# Nanobody design against a Paenibacillus DNA ligase

Target, ATP-dependent DNA ligase from Paenibacillus (possibly a single domain): MKIKNFKTIDAIILGYRTEPQFGLVLGLHFKTVRYKPVGIVEFGFRVDDKRAFLEIAKQIQTRIDKKTYWIEPMLCCQIQYLERTDQHQLRTTIFKGFLFDKDPENCYWTY

Starting nanobody, numbered sequentially along the chain: QVQLVESGGGLVQPGRSLRLSCAASGYTLSKGYSAWYRQAPGKQRELVASILRGGLTVYADSVKGRFTISRDNGKNTVYLQMNSLKPEDTAVYYCNVGYRKYWGQGTQVTVSS

The two are predicted to dock like this:
């Protein structure tokens, strides 16, 4: 039986979705790849967080692709997650808060 | 430790201007989030304007074109220039830094004849 050990990481917000539910597309820097998508967080938001984010995001949208609204990658957030996959994706993600003070250049895949 | 000193509120007639200031210590405004919120009696606190790291500004629809948020990095101070004030702008205005993390004590703005 696997013991659940939630971990925390600071990620870049690359974009968002509103359907079927609100979610943030998360990015991280790797040694050879920058701004790589590493998953989506859909849980842990407060109503005020969604509203505040959307007011900012609409002013920095770069494109819309299918259901994803891509934005300038200048915003960060703190994420809890259960595990990482071999495909470098974060699973069982929980939003813990915005890190508007965090420099996106410092959001690296660590571990 | 973070300290925020707000100033510039007062009583003014409709159509006049005020400039609010929030001087910060213990938090570098140029590397973070600064904002002004306001709260009228019986209402929820609402965002008025914000300025992000990197300088992007965001405004509530009710104040666009009348209010301007700015930041002086040398003085570590964020400003709210409020022009063409209306009675509806009457509220306590709060400085916020660190995205809802640190708050000033508030400064009263009253717009009345």
């Amino acid at each position: 039986m696997k013991i659940k050990n939630f971990k925390t990481i600071d990620a870049i917000i690359l974009g968002y979705r509103t359907e079927p539910q609100f979610g943030l597309v998360l990015g991280l820097h790797f040694k050879t790849v920058r701004y790589k998508p590493v998953g989506i967080v859909e849980f842990g938001f407060r109503v005020d967080d969604k509203r505040a984010f959307l007011e900012i995001a609409k002013q920095i949208q770069t494109r819309i692709d299918k259901k994803t609204y891509w934005i300038e990658p200048m915003l960060c957030c703190q994420i809890q997650y259960l595990e990482r996959t071999d495909q470098h994706q974060l699973r069982t993600t929980i939003f813990k808060g915005f890190l508007f003070d965090k420099d996106p250049e410092n959001c690296y895949w660590t571990y | 430790q973070v300290q925020l000193v707000e100033s510039g509120g007062g009583l003014v007639q409709p159509g006049r201007s005020l400039r609010l200031s929030c001087a910060a210590s213990g938090y570098t405004l140029s590397k973070g989030y600064s904002a002004w919120y306001r709260q009228a009696p019986g209402k929820q606190r609402e965002l008025v304007a914000s300025i992000l790291r990197g300088g992007l500004t965001v405004y509530a629809d009710s104040v666009k074109g009348r209010f301007t948020i700015s930041r002086d990095n040398g003085k570590n101070t964020v400003y709210l220039q409020m022009n063409s004030l209306k009675p509806e702008d009457t509220a306590v205005y709060y400085c916020n830094v660190g995205y809802r993390k640190y708050w000033g004590q508030g400064t009263q703005v009253t717009v009345s004849s």

All structures and binding outcomes here were computed from modeled complexes, not measured.

1. Predicted affinity following R53->E/V58->I/Y99->R/R100->N was far lower, and the starting design remained the incumbent. The variant could not be placed reliably on the target. Binder R53 (CDR2) had formed a salt bridge with target D103, and binder Y99 (CDR3) had rested against target A52, F98 and F100. Reversing one charge and bringing another onto a nonpolar patch were both plausible costs, though no swap was isolated.

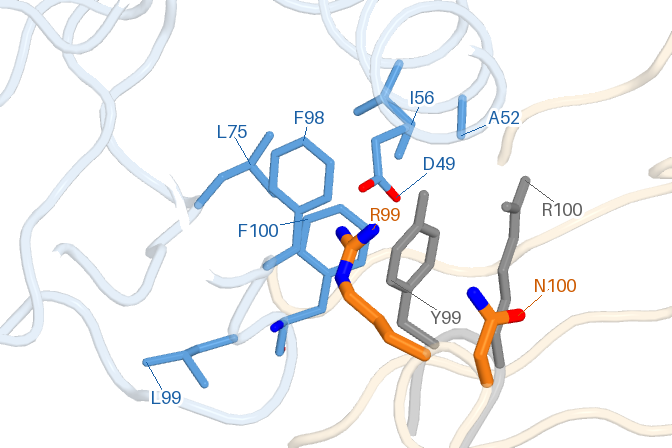
Y99->R/R100->N laid onto the earlier pose near target D49, A52, F98 and F100, with old side chains gray, new ones orange and target residues blue. Throughout, dashed lines are the polar contacts of just the one model drawn; the description keeps to bonds found in a majority of the models.

2. In our computational screen, Y27->W/G32->T/G98->D/R100->F was predicted to weaken binding greatly and was dropped. No dependable pose emerged. Binder Y27 (CDR1) had hydrogen-bonded to target D101, which both glycines had grazed. Added bulk, or a new carboxylate beside that aspartate, may have been responsible.

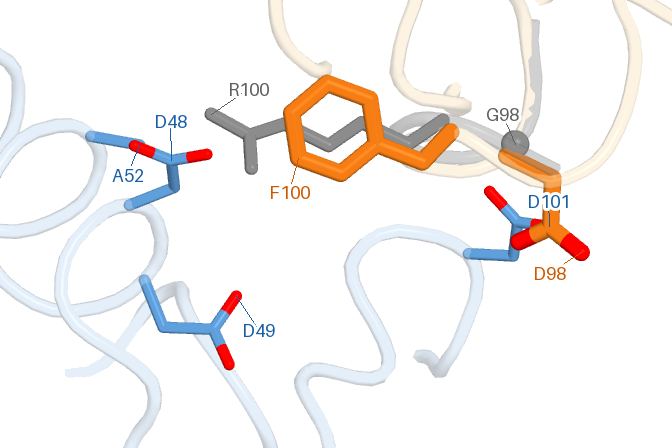
R100->F/G98->D laid onto the earlier pose near target D48, D49, A52 and D101.

3. With Y99->H, the binder was predicted to grip the target less well, so the incumbent stayed. Histidine still reached target F100 but gave up A52 and F98, and binder Y27 no longer leaned on target D101. The smaller, more polar ring probably covered too little of the nonpolar patch.

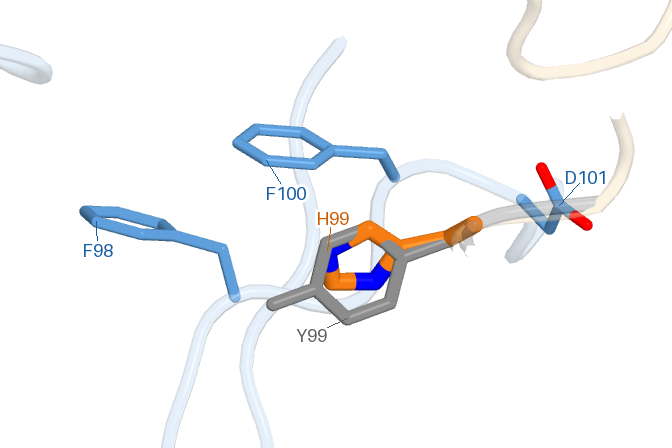
Y99->H near target F98, F100 and D101, with the old binder laid onto the new pose.

4. Against the incumbent, Y27->M/T57->F/V58->Y/R100->S was predicted to give a poorer binder and was discarded. Binder M27 lost the tyrosine's hold on target D101, and binder Y58 touched only E55 on the target helix, where valine had also met I56 and Q59. New contacts, including a backbone hydrogen bond from binder F57 to target Q59 and a salt bridge from binder K64 to target E55, apparently did not compensate.

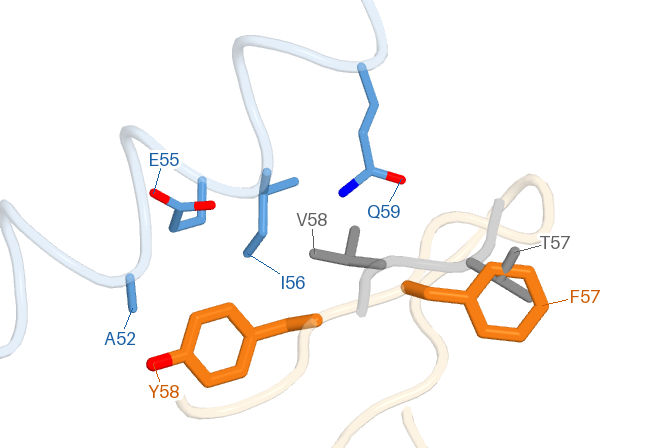
V58->Y/T57->F beside target A52, E55, I56 and Q59.

5. The R53->V variant performed worse than the incumbent in the predictions and was set aside. Arginine had paired with target D103 and hydrogen-bonded to the backbone of target D101, whereas valine only brushed target M74 and F100. This acidic loop seemed to need a long, hydrogen-donating side chain.

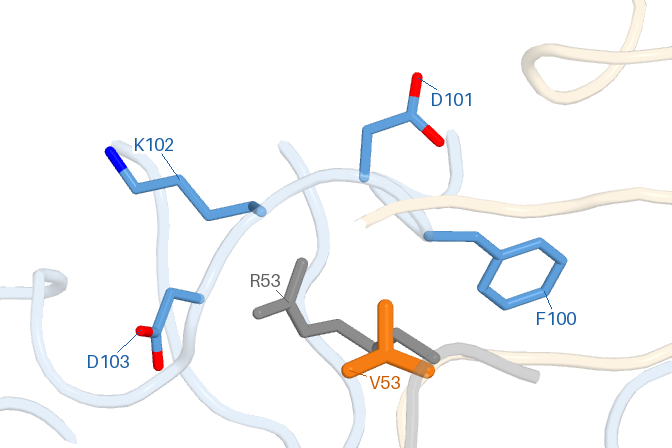
R53->V beside target F100, D101, K102 and D103.

6. Computed affinity following Y33->Q was about unchanged, and the incumbent stayed. Binder Y33 (CDR1) had lain against target F100 and made a backbone hydrogen bond to target D101. Glutamine held no lasting contact, but the binder adopted a different pose, so the tie said little about the tyrosine's value in the original one.

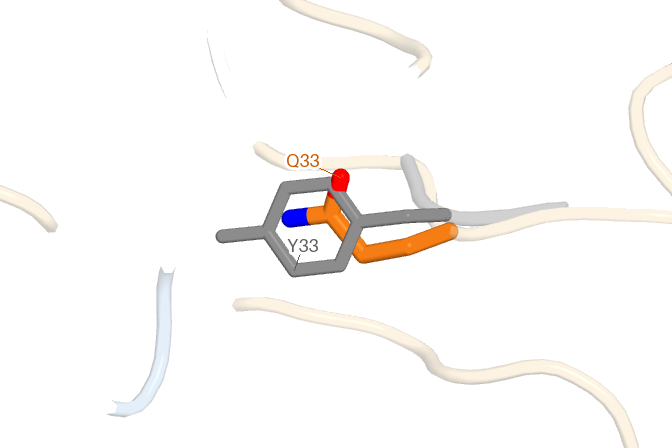
Y33->Q, with the old binder laid onto the new pose and no target residue close enough to draw.

7. T28->I was predicted to leave binding much the same and was not kept. Neither side chain at this CDR1 position engaged the target consistently. Binder R53 lost its hydrogen bond to the target D101 backbone, at no evident cost.

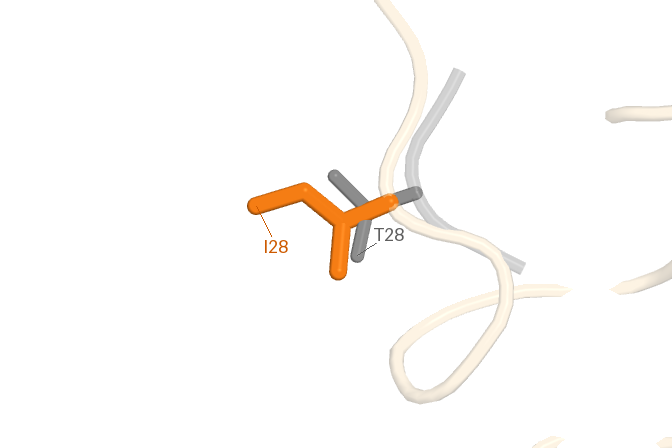
T28->I, with no target residue close enough to draw.

8. With Y33->H, the binder's modeled grip was far worse, and the swap was rejected. No reliable pose replaced the one in which tyrosine met target F100 and D101. The contacts did not explain why histidine fared so much worse than glutamine.

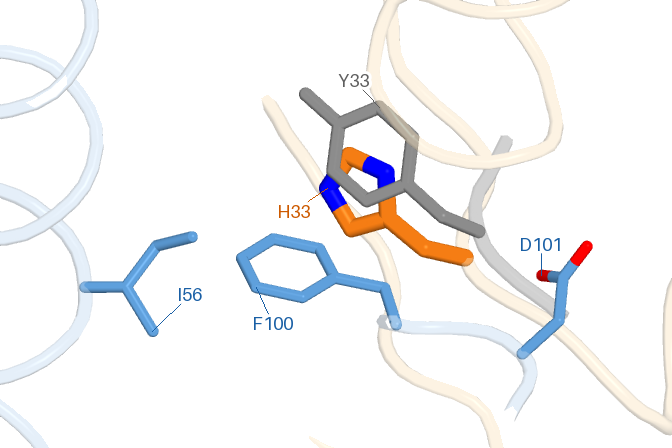
Y33->H near target I56, F100 and D101.

9. Against the incumbent, R100->E was predicted to give a better binder, and it became the new incumbent. The CDR3 arginine had skimmed target D48, D49 and A52, while glutamate skimmed target R46 and A52. Binder Y33 gained contact with target I56, and binder R53 traded its hydrogen bond to the target D101 backbone for packing against that residue. Charge complementarity with R46 may have helped, but such light contact made this uncertain.

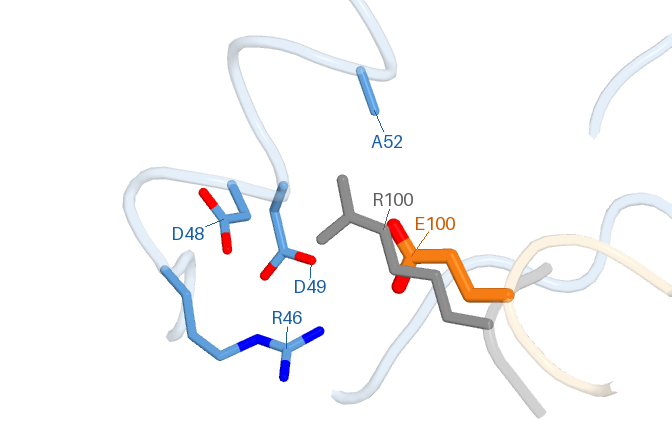
R100->E near target R46, D48, D49 and A52.

10. The L52->I/G54->F/L56->I/V58->A variant outperformed the incumbent in the predictions and replaced it. These CDR2 swaps shifted the pose. Binder F54 covered target M74, where glycine had offered nothing lasting. Binder I52 kept target I56 and exchanged M74 for F100, binder I56 moved from target M74 to target I56 and Q59, and binder A58 moved from target Q59 to E55. Framework L47 reached target A52, and binder R53 and T57 gained hydrogen bonds with target F100 and Q59, while binder Y27 and Y33 lost theirs to target D101. Better nonpolar coverage was a plausible cause, but no single swap could be credited.

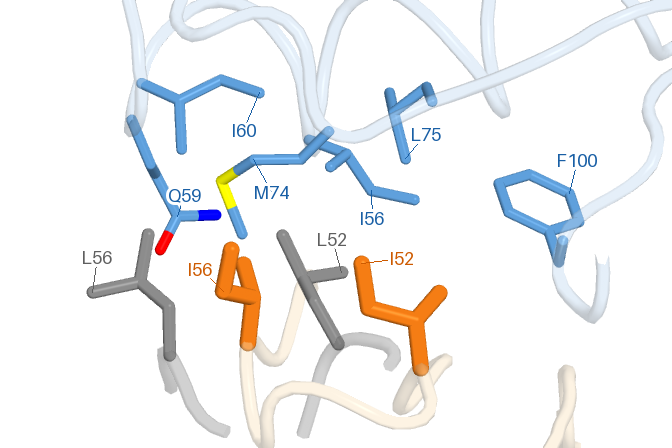
L52->I/L56->I among target I56, Q59, I60, M74, L75 and F100.

11. Predicted affinity following A58->L was far lower, so alanine stayed. Leucine touched more of the target helix, adding A52 and I56 to E55, and binder Y27 regained target D101. However, binder L47 left target A52, and binder R53 lost its hydrogen bonds to the backbone of target F100 and K102. The larger side chain probably propped the surfaces apart.

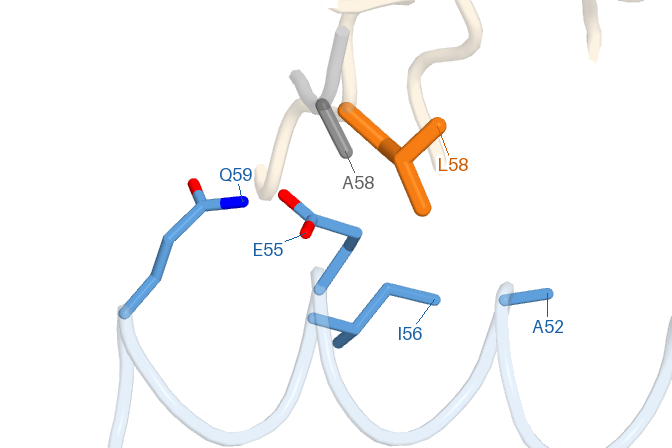
A58->L against target A52, E55, I56 and Q59.

12. In the screen, Y33->L/I56->F/Y59->I/E100->A was predicted to weaken binding sharply and was dropped. The modeling gave no trustworthy pose. The swaps removed the binder's Y33 ring from target F100, enlarged the residue facing target I56 and Q59, and eliminated a salt bridge that binder E100 now made with target R46. Their separate costs were unknown.

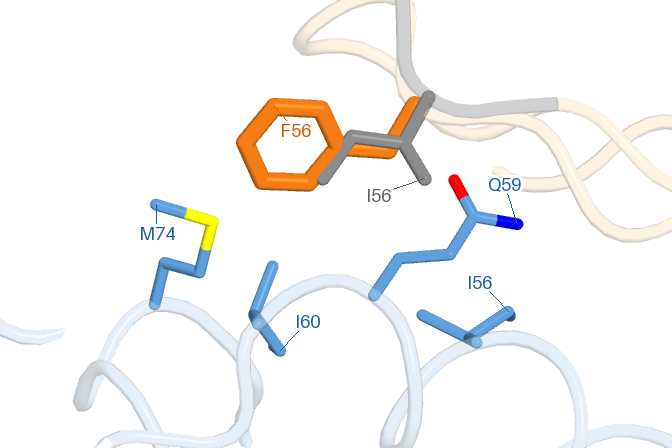
I56->F near target I56, Q59, I60 and M74.

13. With A58->V, the binder was expected to grip far worse, and the incumbent stood. Valine met target E55 as alanine had, but binder L47 again lost target A52. Although the starting design had carried valine here, the shifted pose seemed to leave room only for a small residue.

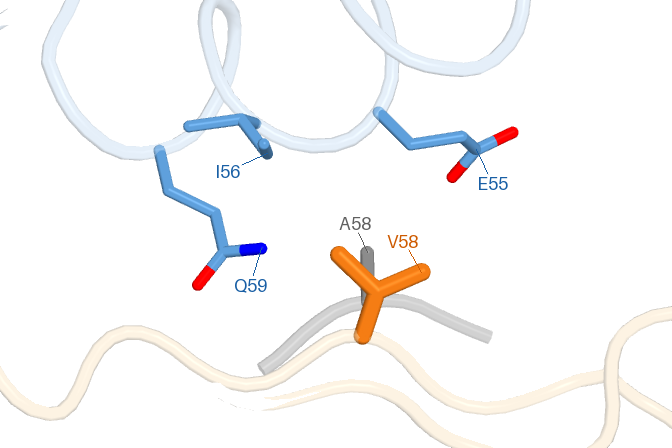
A58->V beside target E55, I56 and Q59.

14. Against the incumbent, I52->Q was predicted to give a much poorer binder and was rejected. Binder I52 had nestled against target I56 and F100, while the glutamine variant found no convincing placement. A polar amide was probably ill suited to those hydrophobic neighbors.

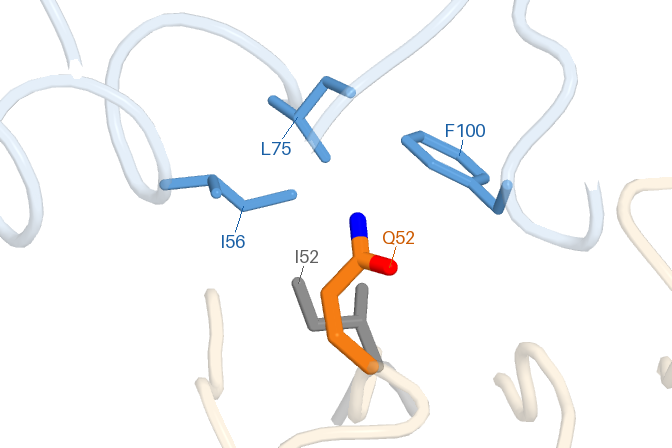
I52->Q near target I56, L75 and F100.

15. The K31->R/I56->L/A58->S/E100->R variant was computed to perform on par with the incumbent, which stayed. Binder R31 grazed target F100 and D101 as lysine had. Binder L56 added target I60, and the small binder S58 added target A52. Binder R100 lay against target R46, replacing a salt bridge with like charges but also removing an acid from near target D48 and D49. Gains and losses may have canceled.

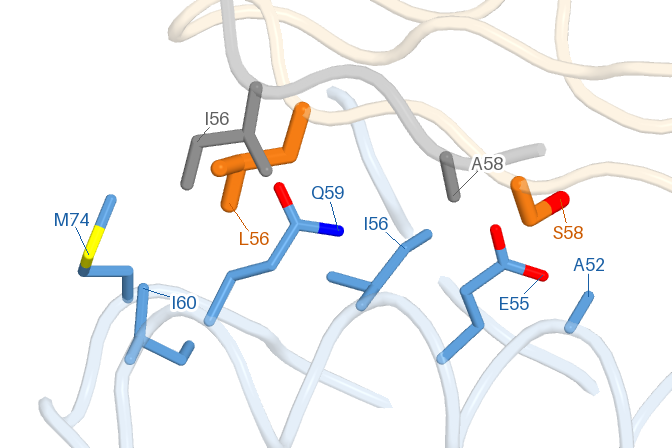
I56->L/A58->S along target A52, E55, I56, Q59, I60 and M74.

16. Predicted affinity following S50->N was higher, and the variant became the incumbent. The CDR2 serine had made no persistent contact. Asparagine hydrogen-bonded to the backbone of target A52 and rested against target I56, while binder L47 gained target R51. Its extra reach and amide group apparently suited this stretch of helix.

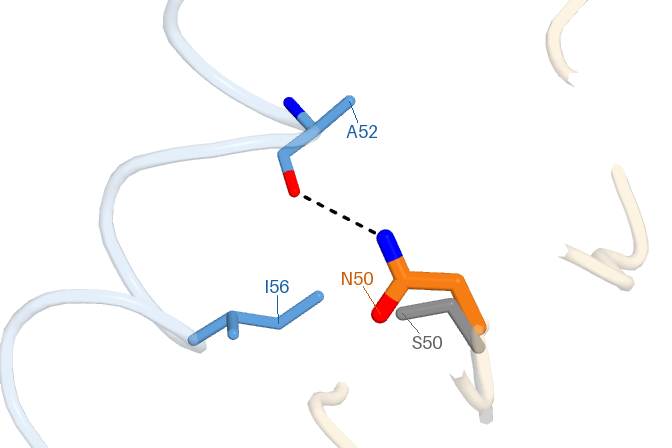
S50->N beside target A52 and I56.

17. Y99->W was predicted to weaken binding greatly and was not kept. Tryptophan retained target A52, F98 and F100 but lost the tyrosine's hydrogen bond and packing with target D49. Also lost were the salt bridge from binder R45 to target D48, the hydrogen bond from binder N50 to target A52, and the contact of binder L47 with target R51. The bulkier ring probably disturbed the fit along the helix.

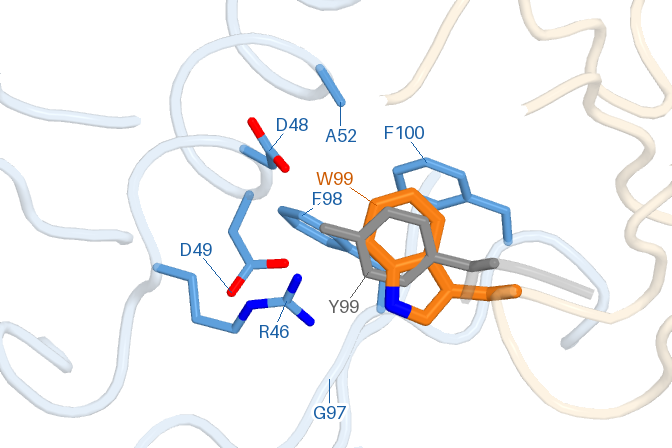
Y99->W among target R46, D48, D49, A52, F98 and F100.

The best design came from trial 16 and carried S50->N/L52->I/G54->F/L56->I/V58->A/R100->E. It was predicted to bind far better than the start, with a confidently modeled interface.

Final sequence: QVQLVESGGGLVQPGRSLRLSCAASGYTLSKGYSAWYRQAPGKQRELVANIIRFGITAYADSVKGRFTISRDNGKNTVYLQMNSLKPEDTAVYYCNVGYEKYWGQGTQVTVSS

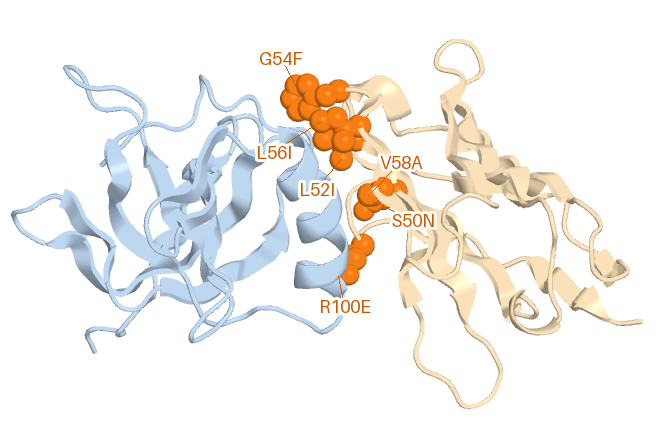
The final complex, with the target pale blue, the binder pale orange and side chains that differ from the start as orange spheres.

The predictions favored a binder that lay close along the target helix from D48 to Q59 and covered the nonpolar surface of target A52, I56, M74, F98 and F100. Tyrosine at binder 99 did better than either a smaller or a larger ring. Binder 52 favored an aliphatic side chain, binder 50 an asparagine able to reach the helix backbone, and binder 58 a small residue in the final pose. Binder F54 and I56 extended the nonpolar coverage, though neither was tested alone, and binder Y33 stayed against target F100.

Around that core, the models favored arginine at binder 53 for the loop following target F100 and, less decisively, glutamate at binder 100 near target R46. Framework R45 and K64 paired with target D48 and E55, and framework Y37 and L47 lined the helix. The predictions argued against glutamine at binder 52, histidine at 33, a short nonpolar residue at 53, and added bulk at 58 or 99, even where it brought more local contact.